# Reshaping a nanobody's interface with an Oryzias pyrin domain

The target, from a pyrin domain-containing protein of Oryzias: HGIIRDEREDPPKVLLEILYSLGNENFKNFIWHVTNGGFLERFPTIPPFKLEDKRREETVTVMFQSYSVHTLKVTKIVLQEMSEYNLVDKYLTDLPEIPGE

The starting binder, a nanobody of 126 residues: QVQLVESGGGLVQAGGSLRLSCAVSGRTSNVLGTGWFRQAPGKEREFVATIIFFGDLTLYADSVKGRFTISRDTAKNMVFLQMNSLKIEDTALYYCAVKEFTFTGGILRVIEYKYWGQGTQVTVSS

This is the structural model for those sequences.
Amino acid sequence: HGIIRDEREDPPKVLLEILYSLGNENFKNFIWHVTNGGFLERFPTIPPFKLEDKRREETVTVMFQSYSVHTLKVTKIVLQEMSEYNLVDKYLTDLPEIPGE
Amino acid sequence: QVQLVESGGGLVQAGGSLRLSCAVSGRTSNVLGTGWFRQAPGKEREFVATIIFFGDLTLYADSVKGRFTISRDTAKNMVFLQMNSLKIEDTALYYCAVKEFTFTGGILRVIEYKYWGQGTQVTVSS
Repeated sequence: HGIIRDEREDPPKVLLEILYSLGNENFKNFIWHVTNGGFLERFPTIPPFKLEDKRREETVTVMFQSYSVHTLKVTKIVLQEMSEYNLVDKYLTDLPEIPGE
Repeated sequence: QVQLVESGGGLVQAGGSLRLSCAVSGRTSNVLGTGWFRQAPGKEREFVATIIFFGDLTLYADSVKGRFTISRDTAKNMVFLQMNSLKIEDTALYYCAVKEFTFTGGILRVIEYKYWGQGTQVTVSS
């Protein structure tokens, strides 16, 4: 039983790839939207002190601690609000449905 | 579990160019990026350049900025170091190494340079 790259990427890896694909300015905008996003509706915003001055790797950890199985859905909502449609198309087109949300 | 093989070293005159290659194989799903390092005789190993595979972010040591360019071929899991305007002080054994990540217990951690290649010699003559 060999280890082969999974065509469906691990959600933490997908988020890490997205955050590194954002330039520094757009990474700051991503953080702002997650900490100030009235558009997130059902999802609480993350308190700013948890994400202030965090690296991309640390941001992945905080996002999963905050949103768990919904992390990529929240990421998609934020990227759409930022008009980052190319990243949504590249990484987030086939998200599974999450019941009751 | 990650294997790295460097190639492309050799003897070159000062002012010349070489292109080093690093083939990355094995379990690469958690590889975040690849770095190049070098070690001259009697000196400590020093950082040369790194590329993060996500977004192709690069970082260079000051001593090589403007002369060296790191790049990659995603389809072939190859990383390259183009070395231009070579100087005698660039003479060294050049290594590639991988930077990895893990996600355990809800925490993403970066592992800096657990796996290394055997190195390829670059010798710059006057």

Numbering runs sequentially along each chain rather than following an antibody scheme. No affinity has been measured here; every structure and outcome is a computed prediction.

The site is mostly helical, with target L16 and Y20 on one stretch and E57, T61 and F64 on another. In the binder's CDR1, S29 forms a backbone hydrogen bond to target K13, and L32 lies against L16 and Y20. From CDR2, I52, F54 and L57 gather around target Y20. From CDR3, F101 meets target K13 and L16, F103 meets P12 and F64, and V110 meets E57. Binder L108 spans target L16, E57 and V60 and makes a backbone hydrogen bond to T61.

## The loops around target L16 and Y20

Step 1, L32->S/I52->L/F54->W, is predicted to weaken binding sharply. All three original side chains rest on target Y20, and the variant has no reliable pose. Serine gives up nonpolar surface while tryptophan demands more room, and either could unsettle this cluster. The starting design remains the running best.

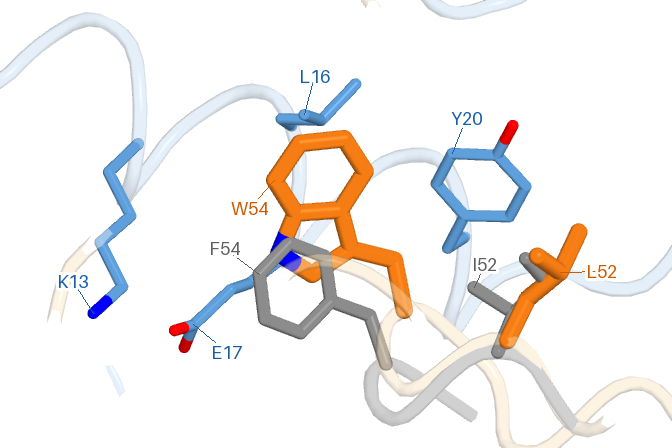
Binder F54->W and I52->L are overlaid on the earlier pose near target K13, L16, E17 and Y20, with old side chains gray, new ones orange and target residues blue. Here and below, any dashes link polar atoms that lie close in one sampled model; the text goes by what most predictions agree on, which may be fewer bonds.

With S29->N/F101->W/L108->I in step 2, computed binding goes down steeply. The original residues supply the backbone hydrogen bonds to target K13 and T61 and much of the packing on L16. No dependable complex emerges. Even isoleucine, an isomer of leucine, branches closer to the backbone and may fit differently.

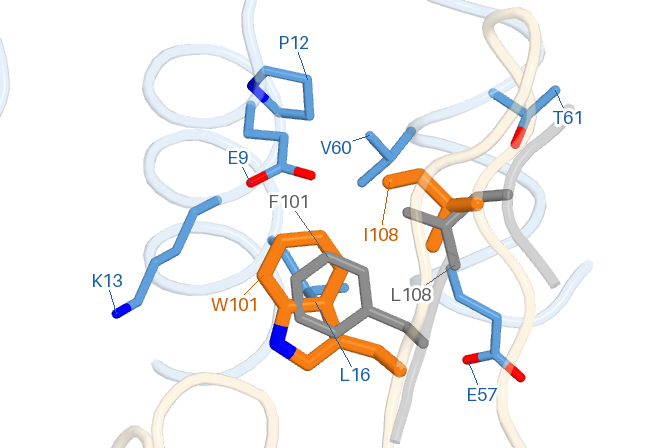
Binder L108->I and F101->W appear with target K13, L16, E57, V60 and T61.

Step 3, I52->A/K99->E, scores far below the running best. Alanine shortens a side chain that touches target Y20, and the binder's placement becomes uncertain. Binder K99 has no lasting target contact, but reversing a charge at the base of CDR3 could disturb the loop. The two effects cannot be separated here.

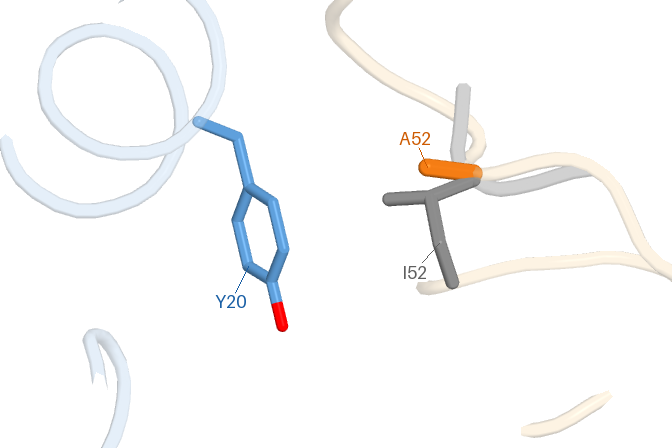
Binder I52->A is overlaid on the earlier pose beside target Y20.

For step 4, G55->N/L57->N/F103->A, the predicted effect is strongly negative. Binder G55 only grazes the target, but L57 covers part of target Y20 and F103 lies across P12 and F64. Removing hydrophobic surface at both ends of the site may explain why no convincing pose remains.

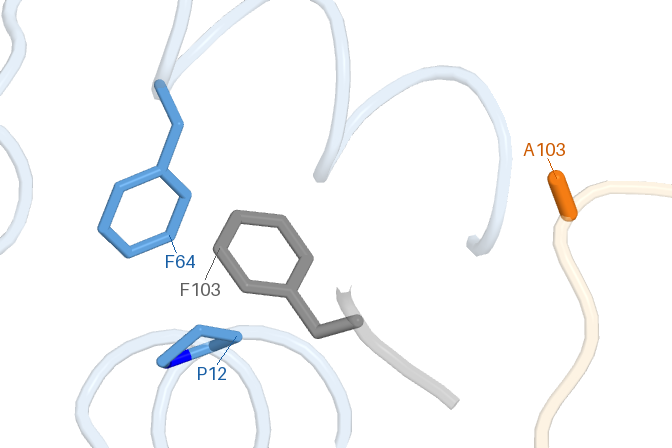
Binder F103->A is overlaid on the earlier pose with target P12 and F64.

## The CDR3 loop beside target T61

Step 5, T102->G/G106->S, is predicted to impair binding severely. Binder T102 has no stable contact and G106 just brushes target T61, so the contacts do not explain the unresolved pose. Moving a glycine within CDR3 might change the shapes the loop prefers.

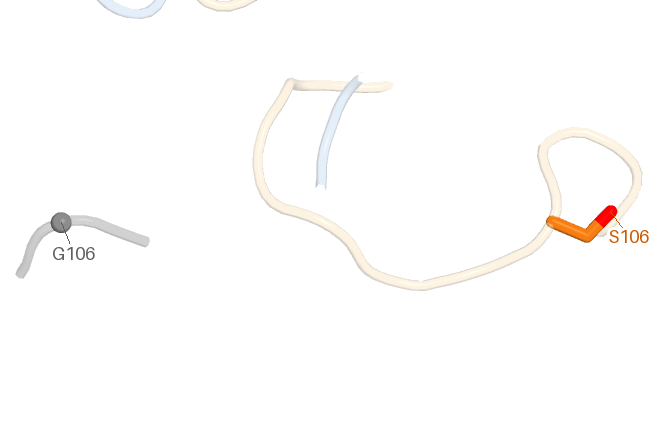
Binder G106->S is overlaid on the earlier pose, with no target residue close enough to draw.

In step 6, R27->N/G106->F also scores far lower. Neither original residue does much at the interface, yet the variant cannot be placed with confidence. A rigid ring may be awkward near target T61, or losing the binder's arginine may matter indirectly.

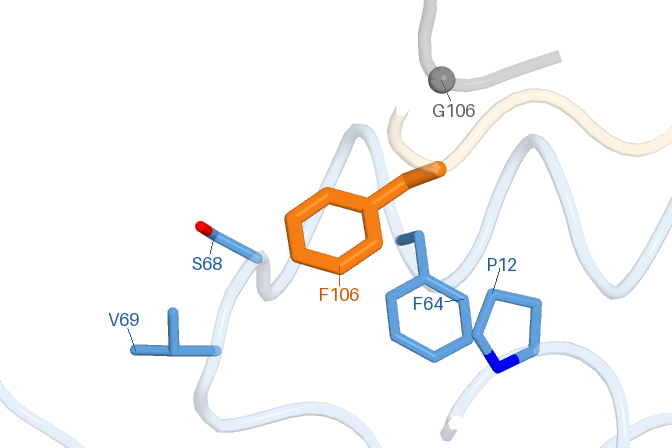
Binder G106->F is shown with target P12, F64, S68 and V69.

Computed binding falls a long way with step 7, G55->P/L108->F. Proline restricts the CDR2 backbone near target Y20 and S21, while phenylalanine puts a broad ring where leucine fits among target L16, E57 and V60. Either could account for the uncertain pose. No replacement has been kept so far.

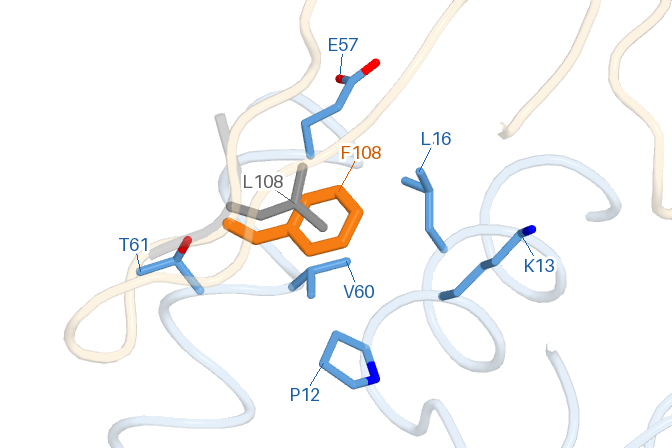
Binder L108->F sits among target L16, E57, V60 and T61.

## From target D10 across the hydrophobic center

Step 8, N30->R/F54->V/L57->I/R109->Y, is predicted to strengthen binding. Binder N30 has no regular partner, whereas the long, positive R30 forms a salt bridge with target D10. V54 keeps the phenylalanine's contacts with target E17 and Y20 but loses L16. Binder I57 no longer rests steadily on Y20, and position 109 has no persistent contact before or after. The salt bridge is a plausible source of the gain, though it is not tested alone. All four replacements enter the running best.

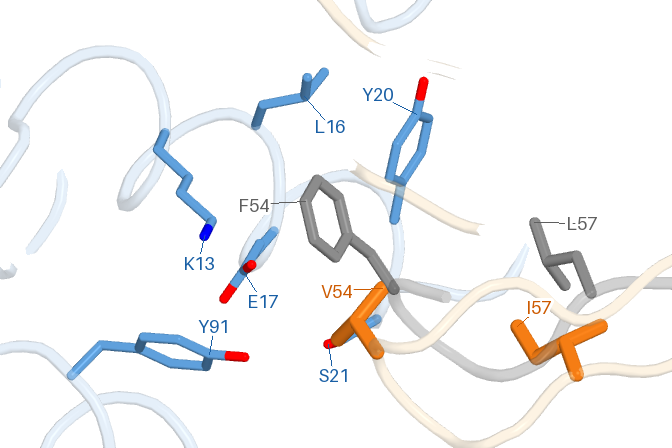
Binder F54->V and L57->I are shown near target L16, E17, Y20 and S21.

Step 9, R30->S/F103->P/I107->P/L108->I, scores far below this new design. Serine cannot form the salt bridge to target D10, and prolines replace side chains that lie on target P12, F64 and T61. With the CDR3 backbone constrained and L108 altered too, the loss of a credible pose has several possible causes.

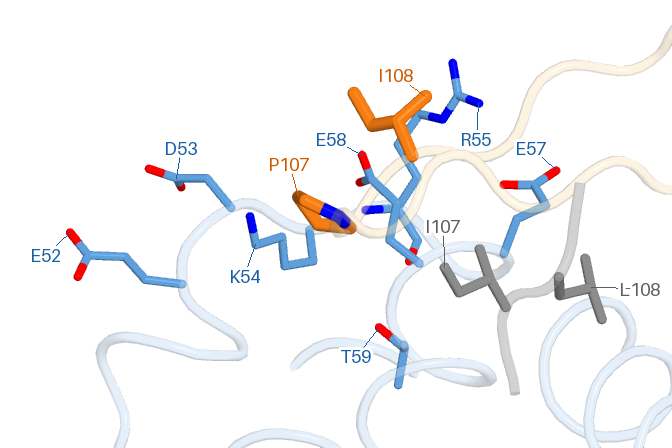
Binder L108->I and I107->P are overlaid on the earlier pose near target R55, E57, E58 and T59.

The predicted effect of step 10, L32->R/F103->L/V110->T, is heavily negative. Arginine brings a charge to the nonpolar patch at target L16 and Y20, leucine removes the ring against P12 and F64, and threonine makes the contact with E57 more polar. The pose is uncertain, perhaps because so much packing changes together.

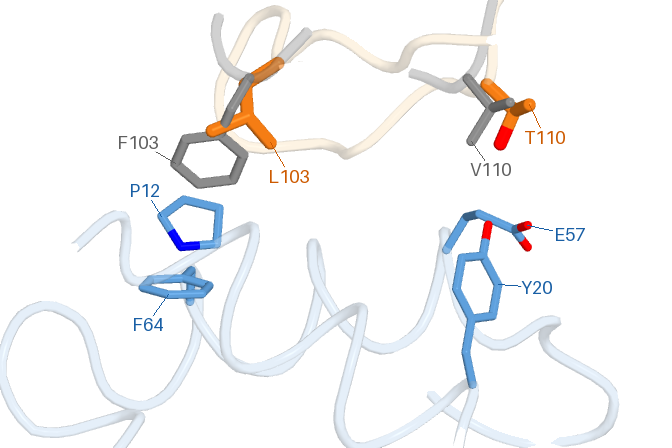
Binder V110->T and F103->L are overlaid on the earlier pose with target P12, Y20, E57 and F64.

L32->F/F101->Q/L108->I, step 11, is predicted to weaken binding greatly. Each original residue touches target L16. The replacements change the size, polarity and branching of its neighbors, and no trustworthy arrangement is found, which suggests that this patch needs a close fit.

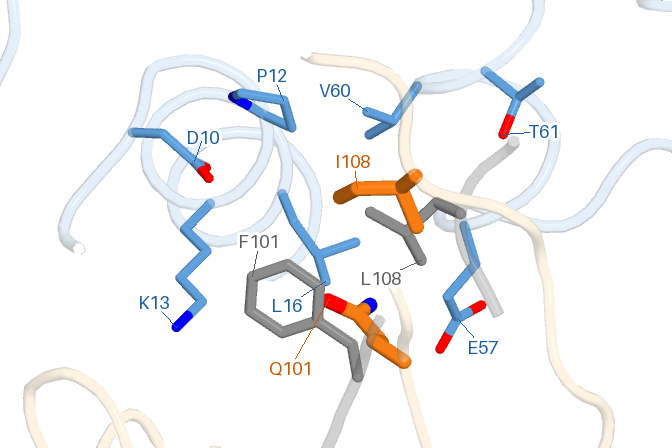
Binder L108->I and F101->Q appear around target K13, L16, E57 and V60.

With step 12, L32->Y/F103->I/I107->Q/L108->K, computed binding drops sharply. The original residues form a hydrophobic surface running from target Y20 to F64, and the variant has no settled pose. Lysine could in principle pair with target E57, but burying its charge beside L16 and V60 would probably be costly.

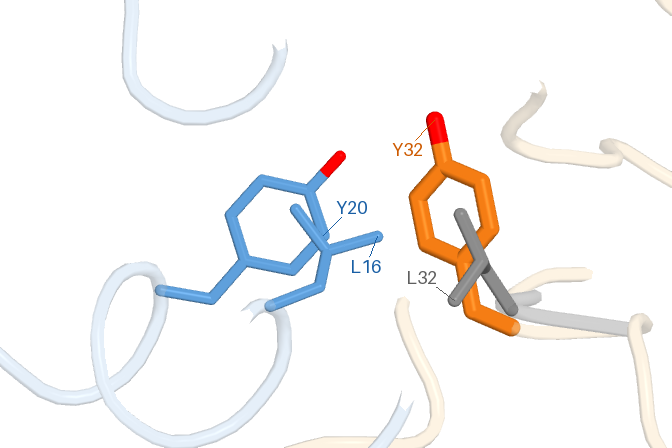
Binder L32->Y is overlaid on the earlier pose beside target L16 and Y20.

Step 13, S29->N/R30->E/K99->T/F101->W, is predicted to impair binding badly. Glutamate puts a negative charge where arginine pairs with the negative target D10, and both S29 and F101, which contact target K13, change as well. Repulsion or crowding could underlie the doubtful placement.

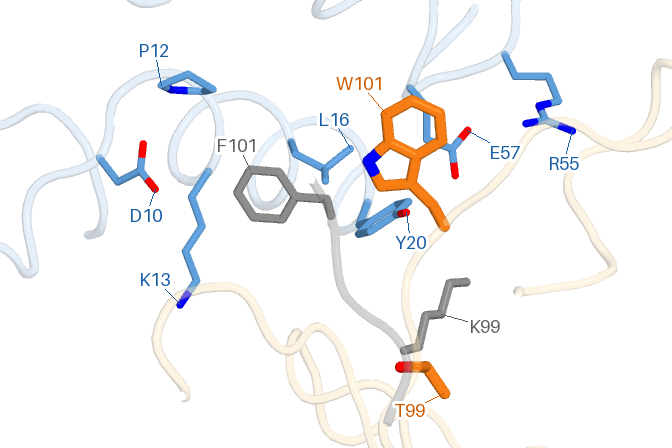
Binder F101->W and K99->T are overlaid on the earlier pose near target D10, P12, K13 and L16.

Step 14, R30->K/V54->I/L108->Y, lands far below the running best. Lysine preserves the charge facing target D10, and isoleucine adds just one carbon near E17 and Y20. Tyrosine in the space by target L16 and V60 is the most drastic change, and so the likeliest reason that no clear pose is found.

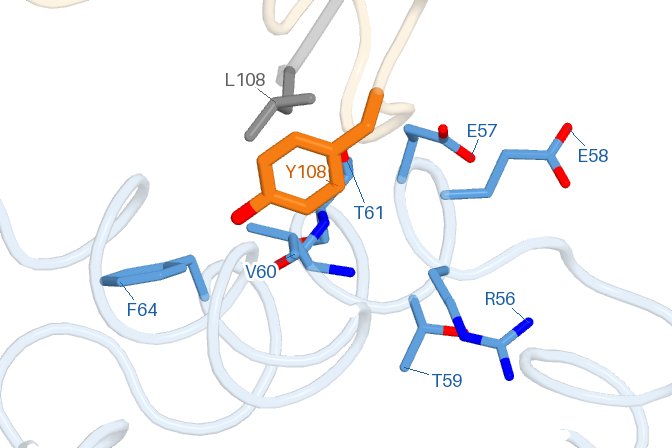
Binder L108->Y is overlaid on the earlier pose with target E57, V60, T61 and F64.

For L32->F/I107->L/L108->M in step 15, the predicted effect is again strongly negative. The side chains facing target L16, Y20, V60 and T61 all stay hydrophobic, yet the complex is poorly defined. Shape appears to matter here as well as nonpolar character.

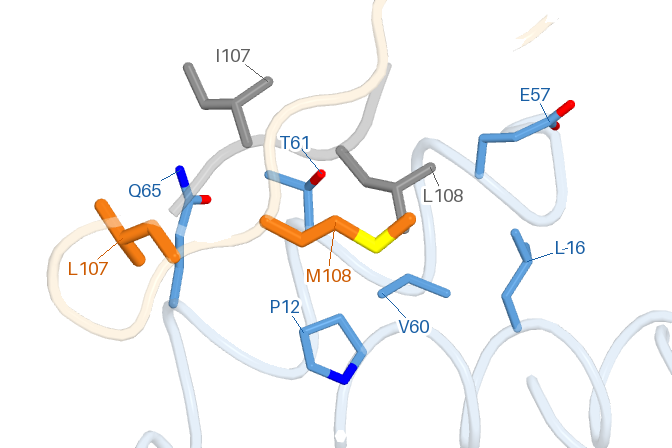
Binder L108->M and I107->L are shown with target L16, E57, V60, T61 and Q65.

## The rim of the site

Step 16, I107->V/V110->L, is predicted to improve binding. The smaller V107 still rests on target T61, and the longer L110 still rests on E57. Since the partners are unchanged, the contacts do not explain the gain, though leucine may cover the glutamate's nonpolar stem better. Both replacements join the running best.

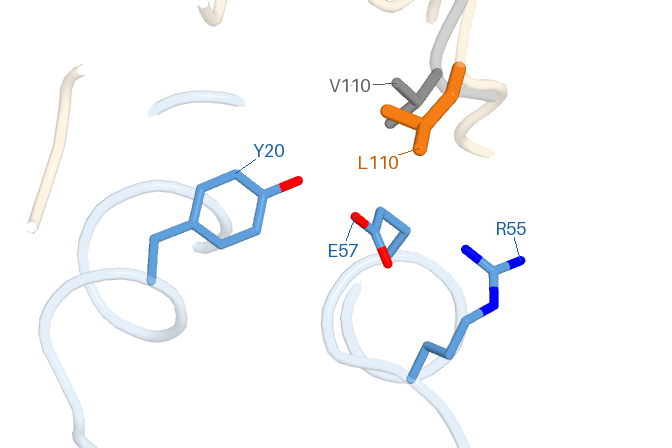
Binder V110->L is shown near target Y20, R55 and E57.

Computed binding goes down with step 17, R30->N/V54->F/I57->G, although a pose survives. N30 loses the salt bridge to target D10, F54 touches E17 but not Y20, and G57 gives up a faint contact with Y20. Positions 30 and 54 revert to their starting residues here, so the result supports the R30 and V54 pair without dividing the credit or ruling out a cost from glycine.

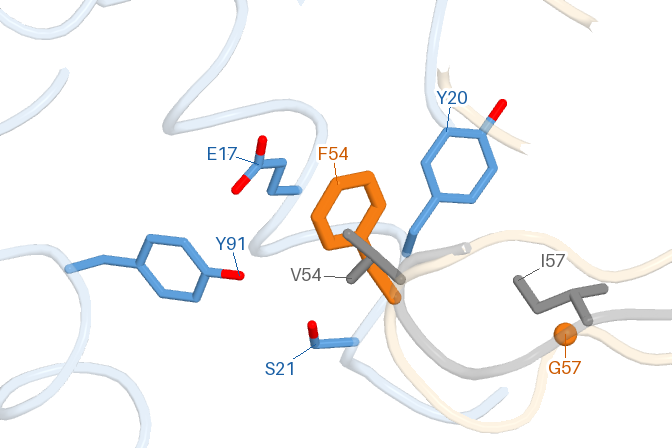
Binder V54->F and I57->G appear with target E17, Y20, S21 and Y91.

Step 18, I52->A/G106->L/K114->Y, scores above the running best. Where glycine only skims target T61 and Q65, L106 packs against F64 and Q65. A52 loses its contact with target Y20, and position 114 has no steady contact either way. The added packing may drive the gain, with leucine perhaps offering more surface than serine and more flexibility than phenylalanine. Because I52->A is tolerated here, suspicion in step 3 shifts toward K99->E, although the background differs. All three replacements are kept.

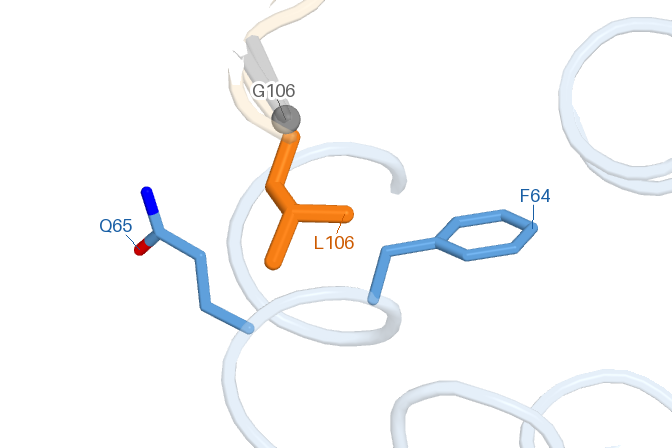
Binder G106->L is shown with target F64 and Q65.

Step 19, R30->I/F101->M, is predicted to weaken binding markedly. Isoleucine cannot pair with target D10, and methionine replaces the flat ring against K13 and L16 with a flexible chain. No reliable pose remains. Since a pose survives the loss of R30 in step 17, the ring may be the greater loss.

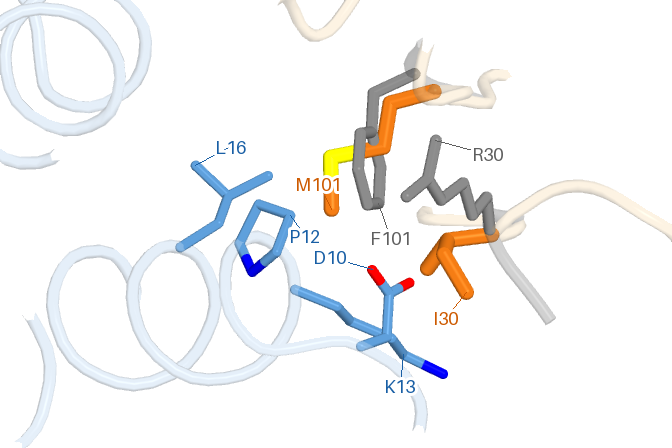
Binder F101->M and R30->I are overlaid on the earlier pose with target D10, P12, K13 and L16.

## The whole interface

The best design overall combines the replacements from steps 8, 16 and 18. It scores far above the starting nanobody in predicted binding, and its interface is modelled with confidence.

Its sequence is: QVQLVESGGGLVQAGGSLRLSCAVSGRTSRVLGTGWFRQAPGKEREFVATIAFVGDITLYADSVKGRFTISRDTAKNMVFLQMNSLKIEDTALYYCAVKEFTFTGLVLYLIEYYYWGQGTQVTVSS

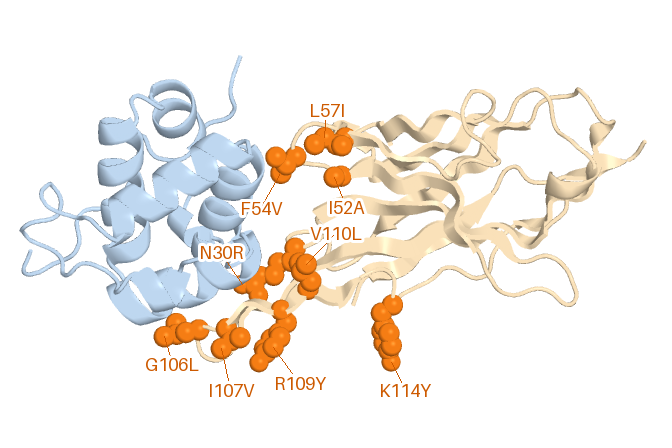
The final complex shows the target in pale blue, the binder in pale orange and the side chains that differ from the start as orange spheres.

## What this target wants from a binder

The predictions favor a hydrophobic center, with binder L32 on target L16 and Y20, F101 on K13 and L16, F103 on P12 and F64, and L108 among L16, E57 and V60. Backbone hydrogen bonds link binder S29 to target K13 and binder L108 to T61. Every variant that alters one of these binder residues loses its pose, although each also carries other replacements.

Around that center, the predictions favor arginine at binder position 30 to pair with target D10, and a compact valine at 54 against E17, Y20 and S21. In CDR3 they favor aliphatic side chains: L106 on target F64 and Q65, V107 on T61 and L110 on E57. Binder position 52 can be as small as alanine in this setting.

The modelled results argue against polar or charged residues in the center, larger rings at binder positions 32, 101 and 108, prolines in the contact loops and a negative charge facing target D10. The predicted gains come from keeping the central leucines and phenylalanines and adjusting the rim.